Biochemist: The starting design is a 70-residue minibinder against a DUF6795 domain-containing protein from Microbulbifer.

Target: MSNLNPLKACTFSEMQISLFFDGKPATGAKITRTIEWRKEHIDEFTADGNGQVTLPAEFENYYLKFFPMEFVSAQFLTVQYEGKEYEIWNYAKRNTELNSEMDGEPLKLSCELTSESITTRAFGSILGTRCTLPQES

Starting binder: DIEEFLRKLAEFREYMALFEEVLKEADKYYKRERSDKRAREALRRLSELESALARNLARLHREMAEILDQ

Predicted structure:
């Protein structure tokens, strides 16, 4: 029986991202994160001198007993770098647990902006990404 | 209004069913996309559809919550 448990849903798991452009750190690149679960949540991050940035996890209250809705959190990341925009992540998170996007693996991603996007059904939803996928266990 | 809430709930359930159908259809193309350009294009289009459905689900979720706050 499902239950009255803590009631926090992870709408976006923490991501540690290393951004590259043609093999070099994409220093100062801006990441716009859009999360759509009940409300549109938009925020912005800037990659450091090594092209690195951490996007913190986001949580929302989730009270199924009063609201008969399935969990679907739309996640969208775009990068603005040197006047151009690159989509690096497009996913619909269906599981409320941290790190469920990639079957429980911590999301440490390396994203080469000059790479072509891929689309895969290897996970719980269809993932569109320019990032290197972690090795599955 | 309770009638408006129930209409939106019905719409939410329709979109959710379509969302699940998109995922099931994507399963048919997934392992074929490495050798079939049409399968790759189909999977990409299903991804776009999935994203649109997810956005509508989020909108309906918010609208129904707003009705309950009245």
């Amino acid at each position: 029986m499902s239950n009255l448990n803590p009631l926090k849903a992870c709408t976006f798991s923490e991501m540690q991202i290393s951004l590259f452009f043609d093999g070099k750190p994409a220093t100062g690149a801006k990441i716009t994160r859009t999360i759509e679960w009940r409300k549109e949540h938009i925020d912005e991050f800037t990659a450091d001198g090594n092209g690195q940035v951490t996007l913190p996890a986001e949580f929302e209250n989730y009270y199924l007993k009063f609201f008969p809705m399935e969990f679907v959190s739309a996640q969208f990341l775009t990068v603005q770098y040197e006047g151009k925009e690159y989509e690096i992540w497009n996913y619909a998170k269906r599981n409320t647990e941290l790190n469920s996007e990639m079957d429980g693996e911590p999301l440490k991603l390396s994203c080469e902006l000059t790479s072509e996007s891929i689309t895969t059904r290897a996970f719980g939803s269809i993932l569109g990404t320019r990032c290197t996928l972690p090795q599955e266990s | 209004d309770i009638e408006e809430f129930l209409r939106k709930l019905a719409e939410f359930r329709e979109y959710m069913a379509l969302f699940e159908e998109v995922l099931k259809e994507a399963d048919k193309y997934y392992k074929r996309e490495r050798s079939d350009k049409r399968a790759r294009e189909a999977l990409r289009r299903l991804s776009e559809l999935e994203s649109a459905l997810a956005r509508n689900l989020a909108r309906l979720h918010r609208e129904m919550a707003e009705i309950l706050d009245q």

How does it sit?

Structural biologist: Structures and binding outcomes here are all computed, not measured. Two binder helices lie across target strands and loops. Helix 1 runs from target F67 and M69, past V72 and R94, to R121. Helix 2 returns from target I126 toward E36, W37 and R38.

Biochemist: Might R13K/Y30F/R62K be expected to bind more poorly?

Structural biologist: Yes, far poorer binding is expected. Binder K13 gains a salt bridge to target E70, F30 still packs against target R121 and A122, and K62 keeps target R38. Binder A26 loses target R121, but the contacts hardly explain so large a drop.

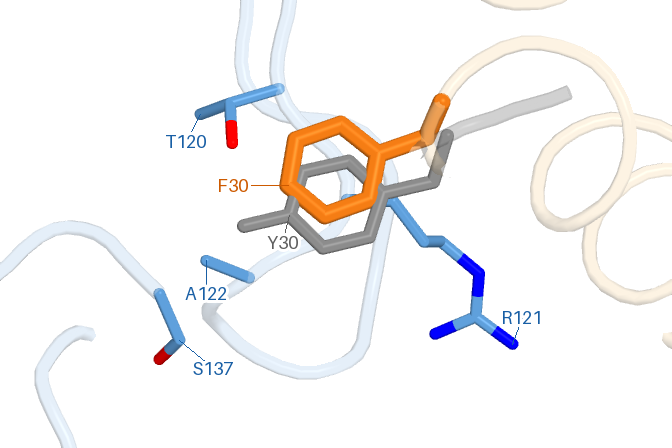
Y30F near target T120, R121 and A122, with the old side chain gray, the new orange and target residues blue. Only one of the repeated predictions is pictured each time, with dashes for its possible hydrogen bonds; a bond that most other predictions lack is treated as absent in the text.

Biochemist: Would F19E/R44I/R55K/L57I hurt the binder's grip?

Structural biologist: Yes, it is predicted to weaken greatly. Binder F19 covers target V72, A92 and R94; E19 only pairs with R94, which binder E20 loses. K55 also drops the salt bridge to target E36. Putting charge on a largely nonpolar patch may contribute.

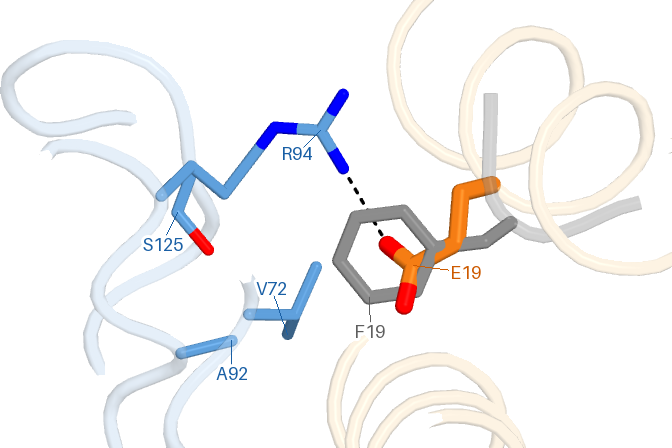
F19E beside target V72, A92 and R94.

Biochemist: Explain what F12Y/L23I/R44Q/R55A does to binding.

Structural biologist: It severely impairs predicted binding. Binder L23 touches target R121, S125 and I126, whereas I23 keeps only R121 packing, and A55 cannot form the bridge to target E36. New hydrogen bonds from Y12 and Q44 apparently do not compensate.

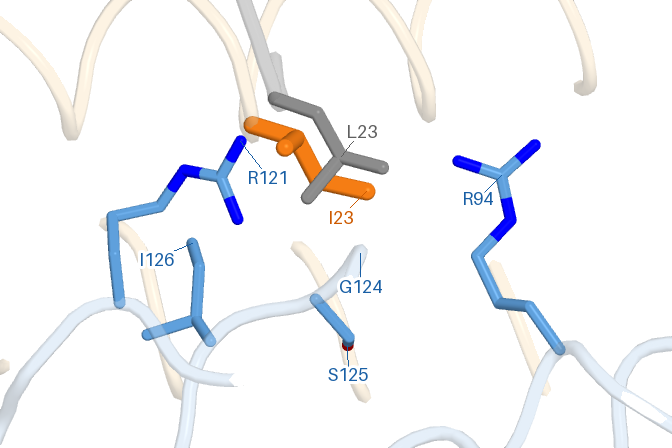
L23I near target R121, S125 and I126.

Biochemist: How does L9Y/F12Y/A58V affect recognition?

Structural biologist: Predicted recognition suffers. Binder position 9 shifts from target M69 to P68, and V58 keeps target E36 but loses W37. Binder M16, F19 and L57 all leave target V72, so the added bulk may prop the helices away.

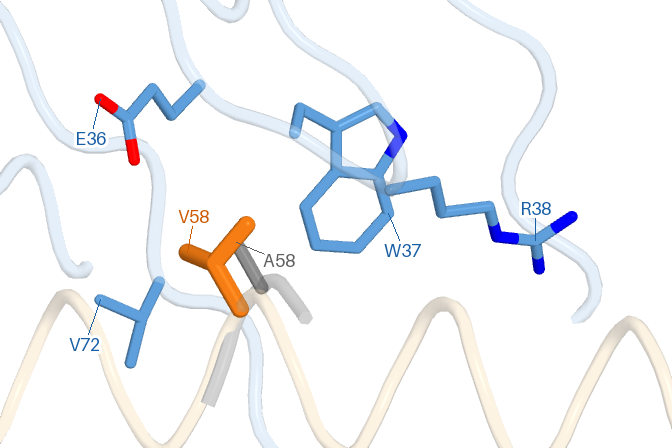
A58V beside target E36, W37 and R38.

Biochemist: Is A26L/R44A/R62F stronger than the running best?

Structural biologist: No, it is modelled as much weaker. Binder A26 nestles against target R121 and I126, but the larger L26 finds no lasting contact. F62 adds target K39 to R38, while binder F12 and M16 lose target contacts, suggesting that helix 1 shifts.

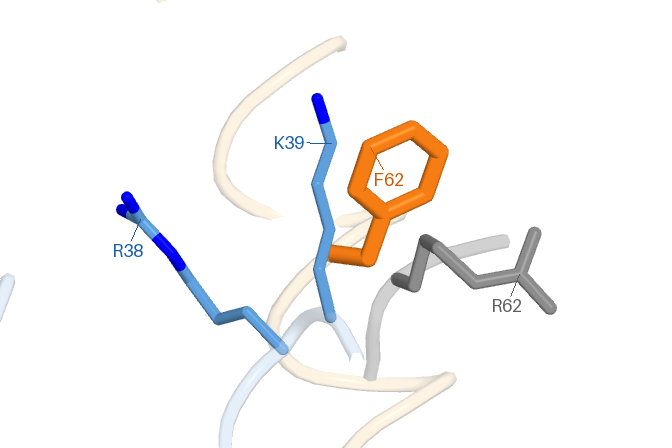
R62F beside target R38 and K39.

Biochemist: Is F5H/L9I/M16V better, worse or the same?

Structural biologist: Far worse, by prediction. Binder position 5 lets go of target F67, position 9 of M69, and position 16 of V72. The β-branched I9 and V16 may lack the reach of leucine and methionine.

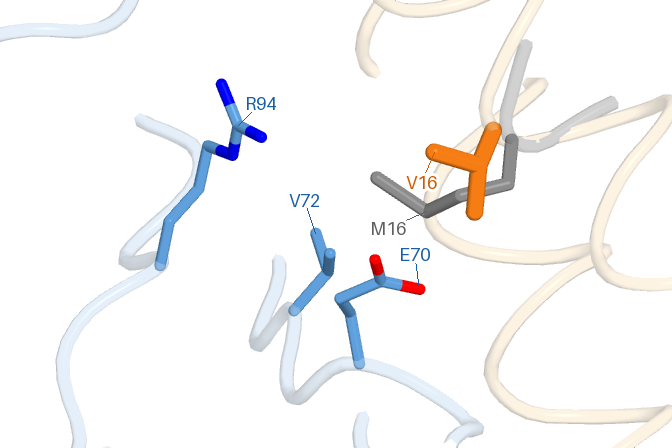
M16V near target E70 and V72.

Biochemist: Might F5P/L23I/L43I/R44E bind more poorly?

Structural biologist: No, predicted binding is similar, and the starting design remains the running best. Binder P5 gives up target F67, so that contact looks dispensable. I23 and I43 both lose target I126, though I23 now touches target R94, R121 and S125. L23I therefore need not be costly, despite its earlier appearance.

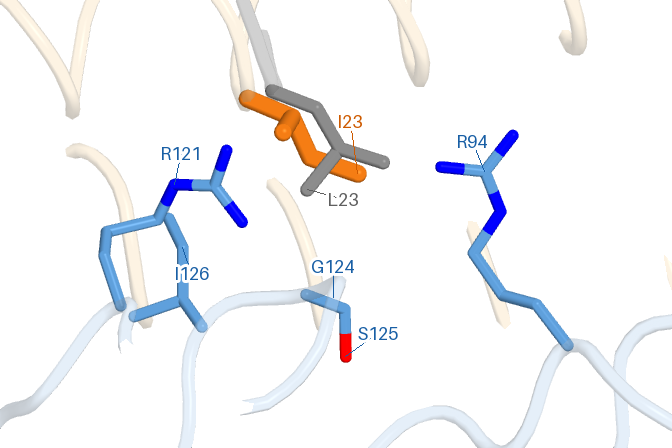
L23I near target R94, R121 and S125.

Biochemist: Would R13L/R55N/R62E loosen the grip?

Structural biologist: Yes, sharply, in the prediction, and no reliable pose emerges. Binder R55 pairs with target E36 in the running best, which neutral N55 could not reproduce. Losing three arginines also makes the binder more negative, perhaps unhelpful near target E36 and E70.

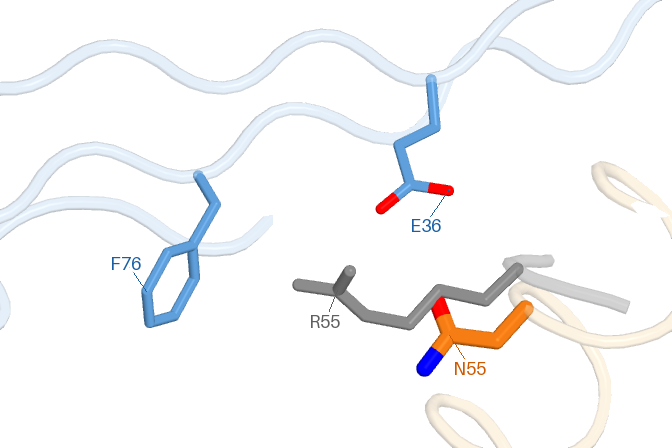
R55N near target E36 and F76, with the variant laid onto the earlier design's pose.

Biochemist: What does L9A/L46V/S47A/R62L do to binding?

Structural biologist: It greatly impairs modelled binding and leaves the placement uncertain. In the running best, binder L9 meets target M69, S47 meets I126, and R62 meets R38. Trimming side chains at both ends of the interface may remove too much support.

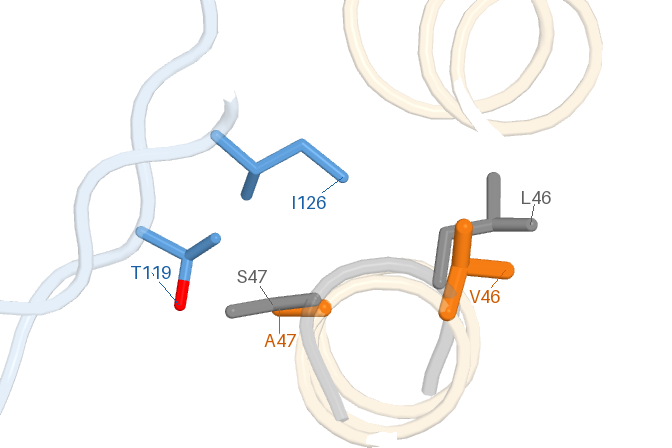
S47A and L46V near target T119 and I126.

Biochemist: Help me understand how A26G/R44A/E50Q/H61L affects recognition.

Structural biologist: Predicted recognition improves, making this the running best. Binder Q50 keeps the hydrogen bond to the backbone of target I126, adds one to S125 and packs against A92; an amide can donate as well as accept. L61 retains target W37, R38 and M69 and reaches L64, a largely hydrophobic setting that plausibly suits leucine. G26 and A44 only graze the target. No substitution can be credited alone.

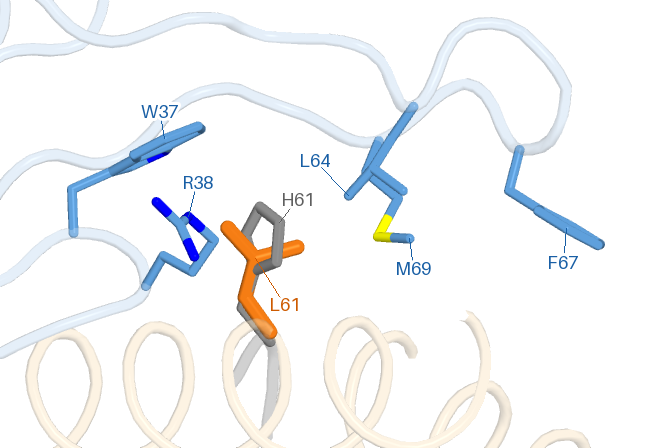
H61L among target W37, R38, L64 and M69.

Biochemist: Is L6M/E33S/A65I stronger than that running best?

Structural biologist: Yes, it is predicted to be stronger, and all three substitutions carry forward. Binder A65 only brushes target R38, whereas I65 packs against it, perhaps along the nonpolar stem. M6 and S33 make no persistent target contact, but binder Y30 gains packing and a hydrogen bond with target T120. Binder F5 leaves target F67.

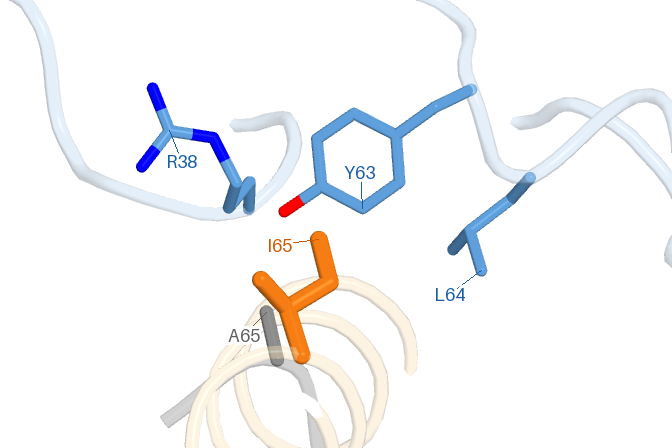
A65I near target R38, Y63 and L64.

Biochemist: Is F19L/S51R/R55K/L61Q better, worse or the same?

Structural biologist: Worse, as modelled. Binder L19 loses target A92 and R94 and scarcely reaches V72. R51 loses the hydrogen bond to target N90, and K55 the salt bridge to E36. Polar Q61 keeps target W37 but not R38 or M69. Each loss could contribute.

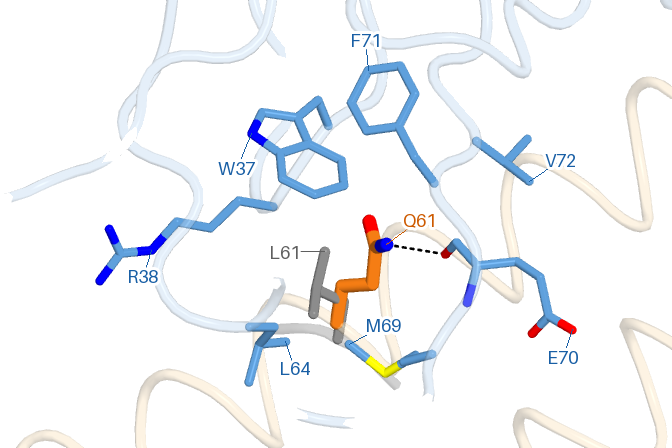
L61Q near target W37, R38 and M69.

Biochemist: Might L23Y/D27Q/Y30E be expected to bind more poorly?

Structural biologist: Yes, much poorer binding is expected. Binder Y23 adds hydrogen bonds to target R121 and G124, and the salt bridge to R121 passes from binder D27 to E30. However, replacing Y30 forfeits target A122 and E136, and binder L43 loses target I126. The new polar contacts may not repay the lost packing.

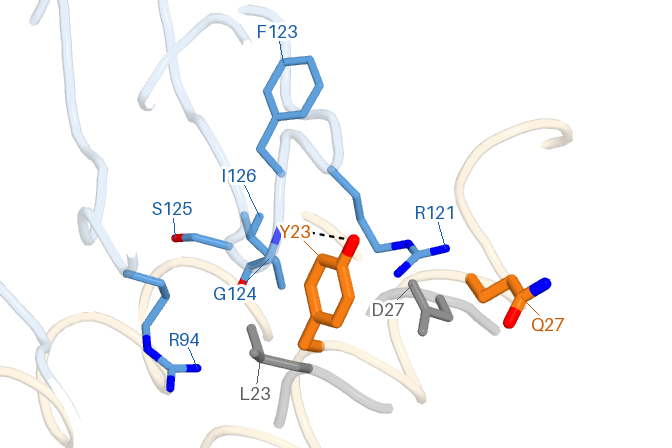
L23Y and D27Q near target R121, G124 and S125.

Biochemist: Would S35A/S51G/A52R hurt the grip?

Structural biologist: No, predicted binding holds steady, and the running best stays. Binder positions 35 and 52 sit clear of the target before and after. G51 gives up the serine's packing on target F76 and hydrogen bond to N90, so these appear nonessential, or are offset as binder A54 meets target A74.

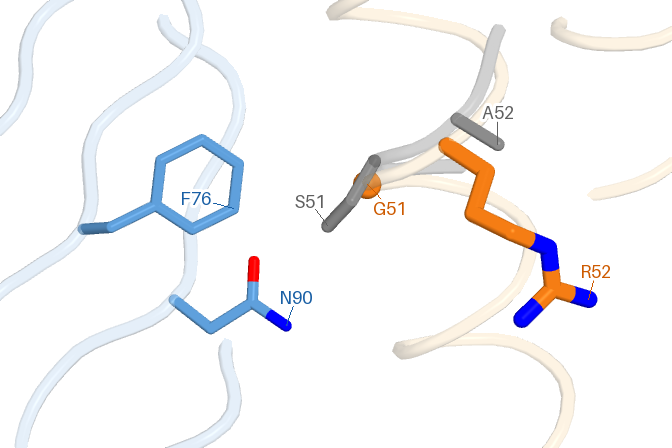
S51G and A52R near target F76 and N90.

Biochemist: Explain the effect of F12L/E20W/L43F/L57Q.

Structural biologist: It badly impairs predicted binding, with no trustworthy pose. In the running best, binder F12 rests on target M69, E20 pairs with R94, L43 meets T119 and I126, and L57 covers V72. Removing that charge pair while reshaping the nonpolar contacts may be too disruptive.

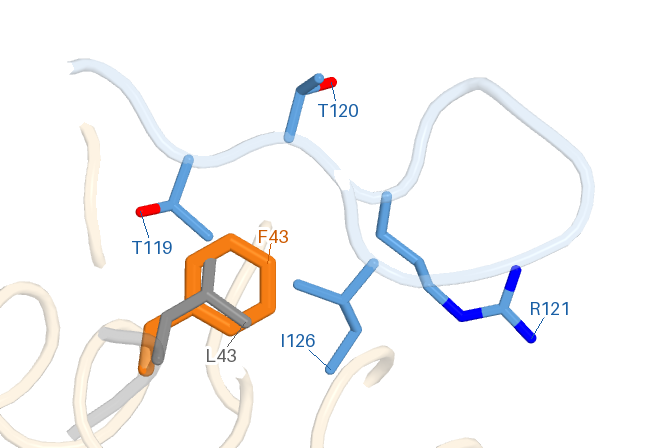
L43F near target T119, R121 and I126.

Biochemist: How does L23E/D27Q/A58D affect recognition?

Structural biologist: Predicted recognition suffers greatly, and the pose is unresolved. Binder Q27 lacks the charge that pairs D27 with target R121, and E23 replaces a packing leucine. D58 would put an acid where alanine touches target E36 and W37, plausibly repelling E36.

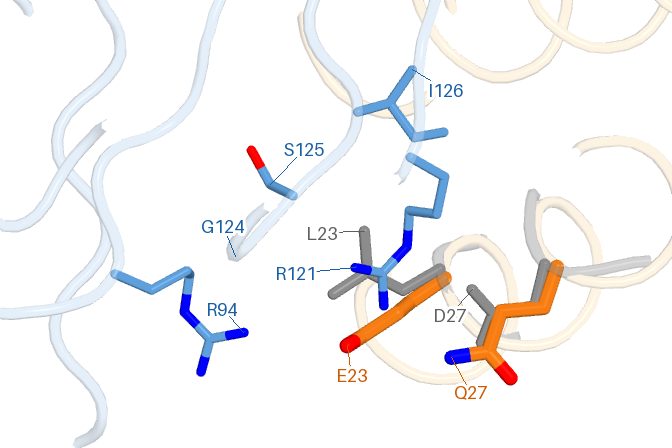
L23E and D27Q near target R121 and S125, with the variant laid onto the earlier design's pose.

Biochemist: Which design is best overall?

Structural biologist: The one combining A26G/R44A/E50Q/H61L with L6M/E33S/A65I. It is predicted to bind far better than the start, with a confidently modelled interface.

Final binder: DIEEFMRKLAEFREYMALFEEVLKEGDKYYKRSRSDKRAREALARLSELQSALARNLARLLREMIEILDQ

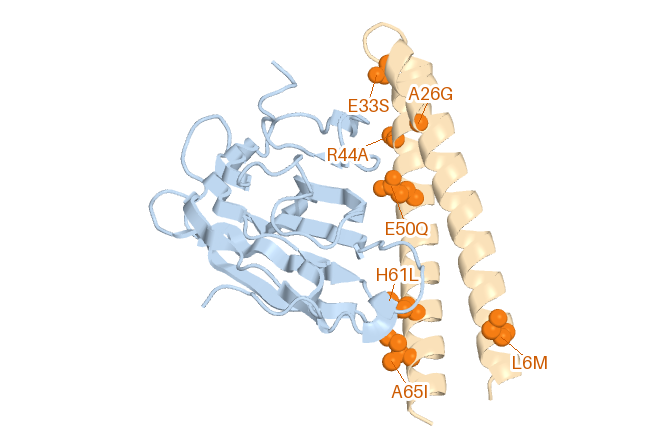
The final complex, target pale blue and binder pale orange, with side chains that differ from the start as orange spheres.

Biochemist: What does this target want from a binder?

Structural biologist: Substitutions come in groups, so preferences at single positions are inferences. The predictions favor hydrophobic cover of target M69 and V72 by binder L9, F12, M16, F19, L57 and M64, with L61 beside target W37 and I65 against R38. Near target R121 and I126, they favor aliphatic side chains at binder positions 23 and 43, tyrosine at 30 and glutamine at 50. They also favor keeping the salt bridges from binder E20, D27 and R55 to target R94, R121 and E36.

Binder positions 5, 35, 44 and 52 look tolerant, and 51 accepts glycine. The predictions argue against enlarging binder positions 26 or 58, shrinking F19, or putting polar and charged groups where nonpolar side chains pack, even when that adds a hydrogen bond.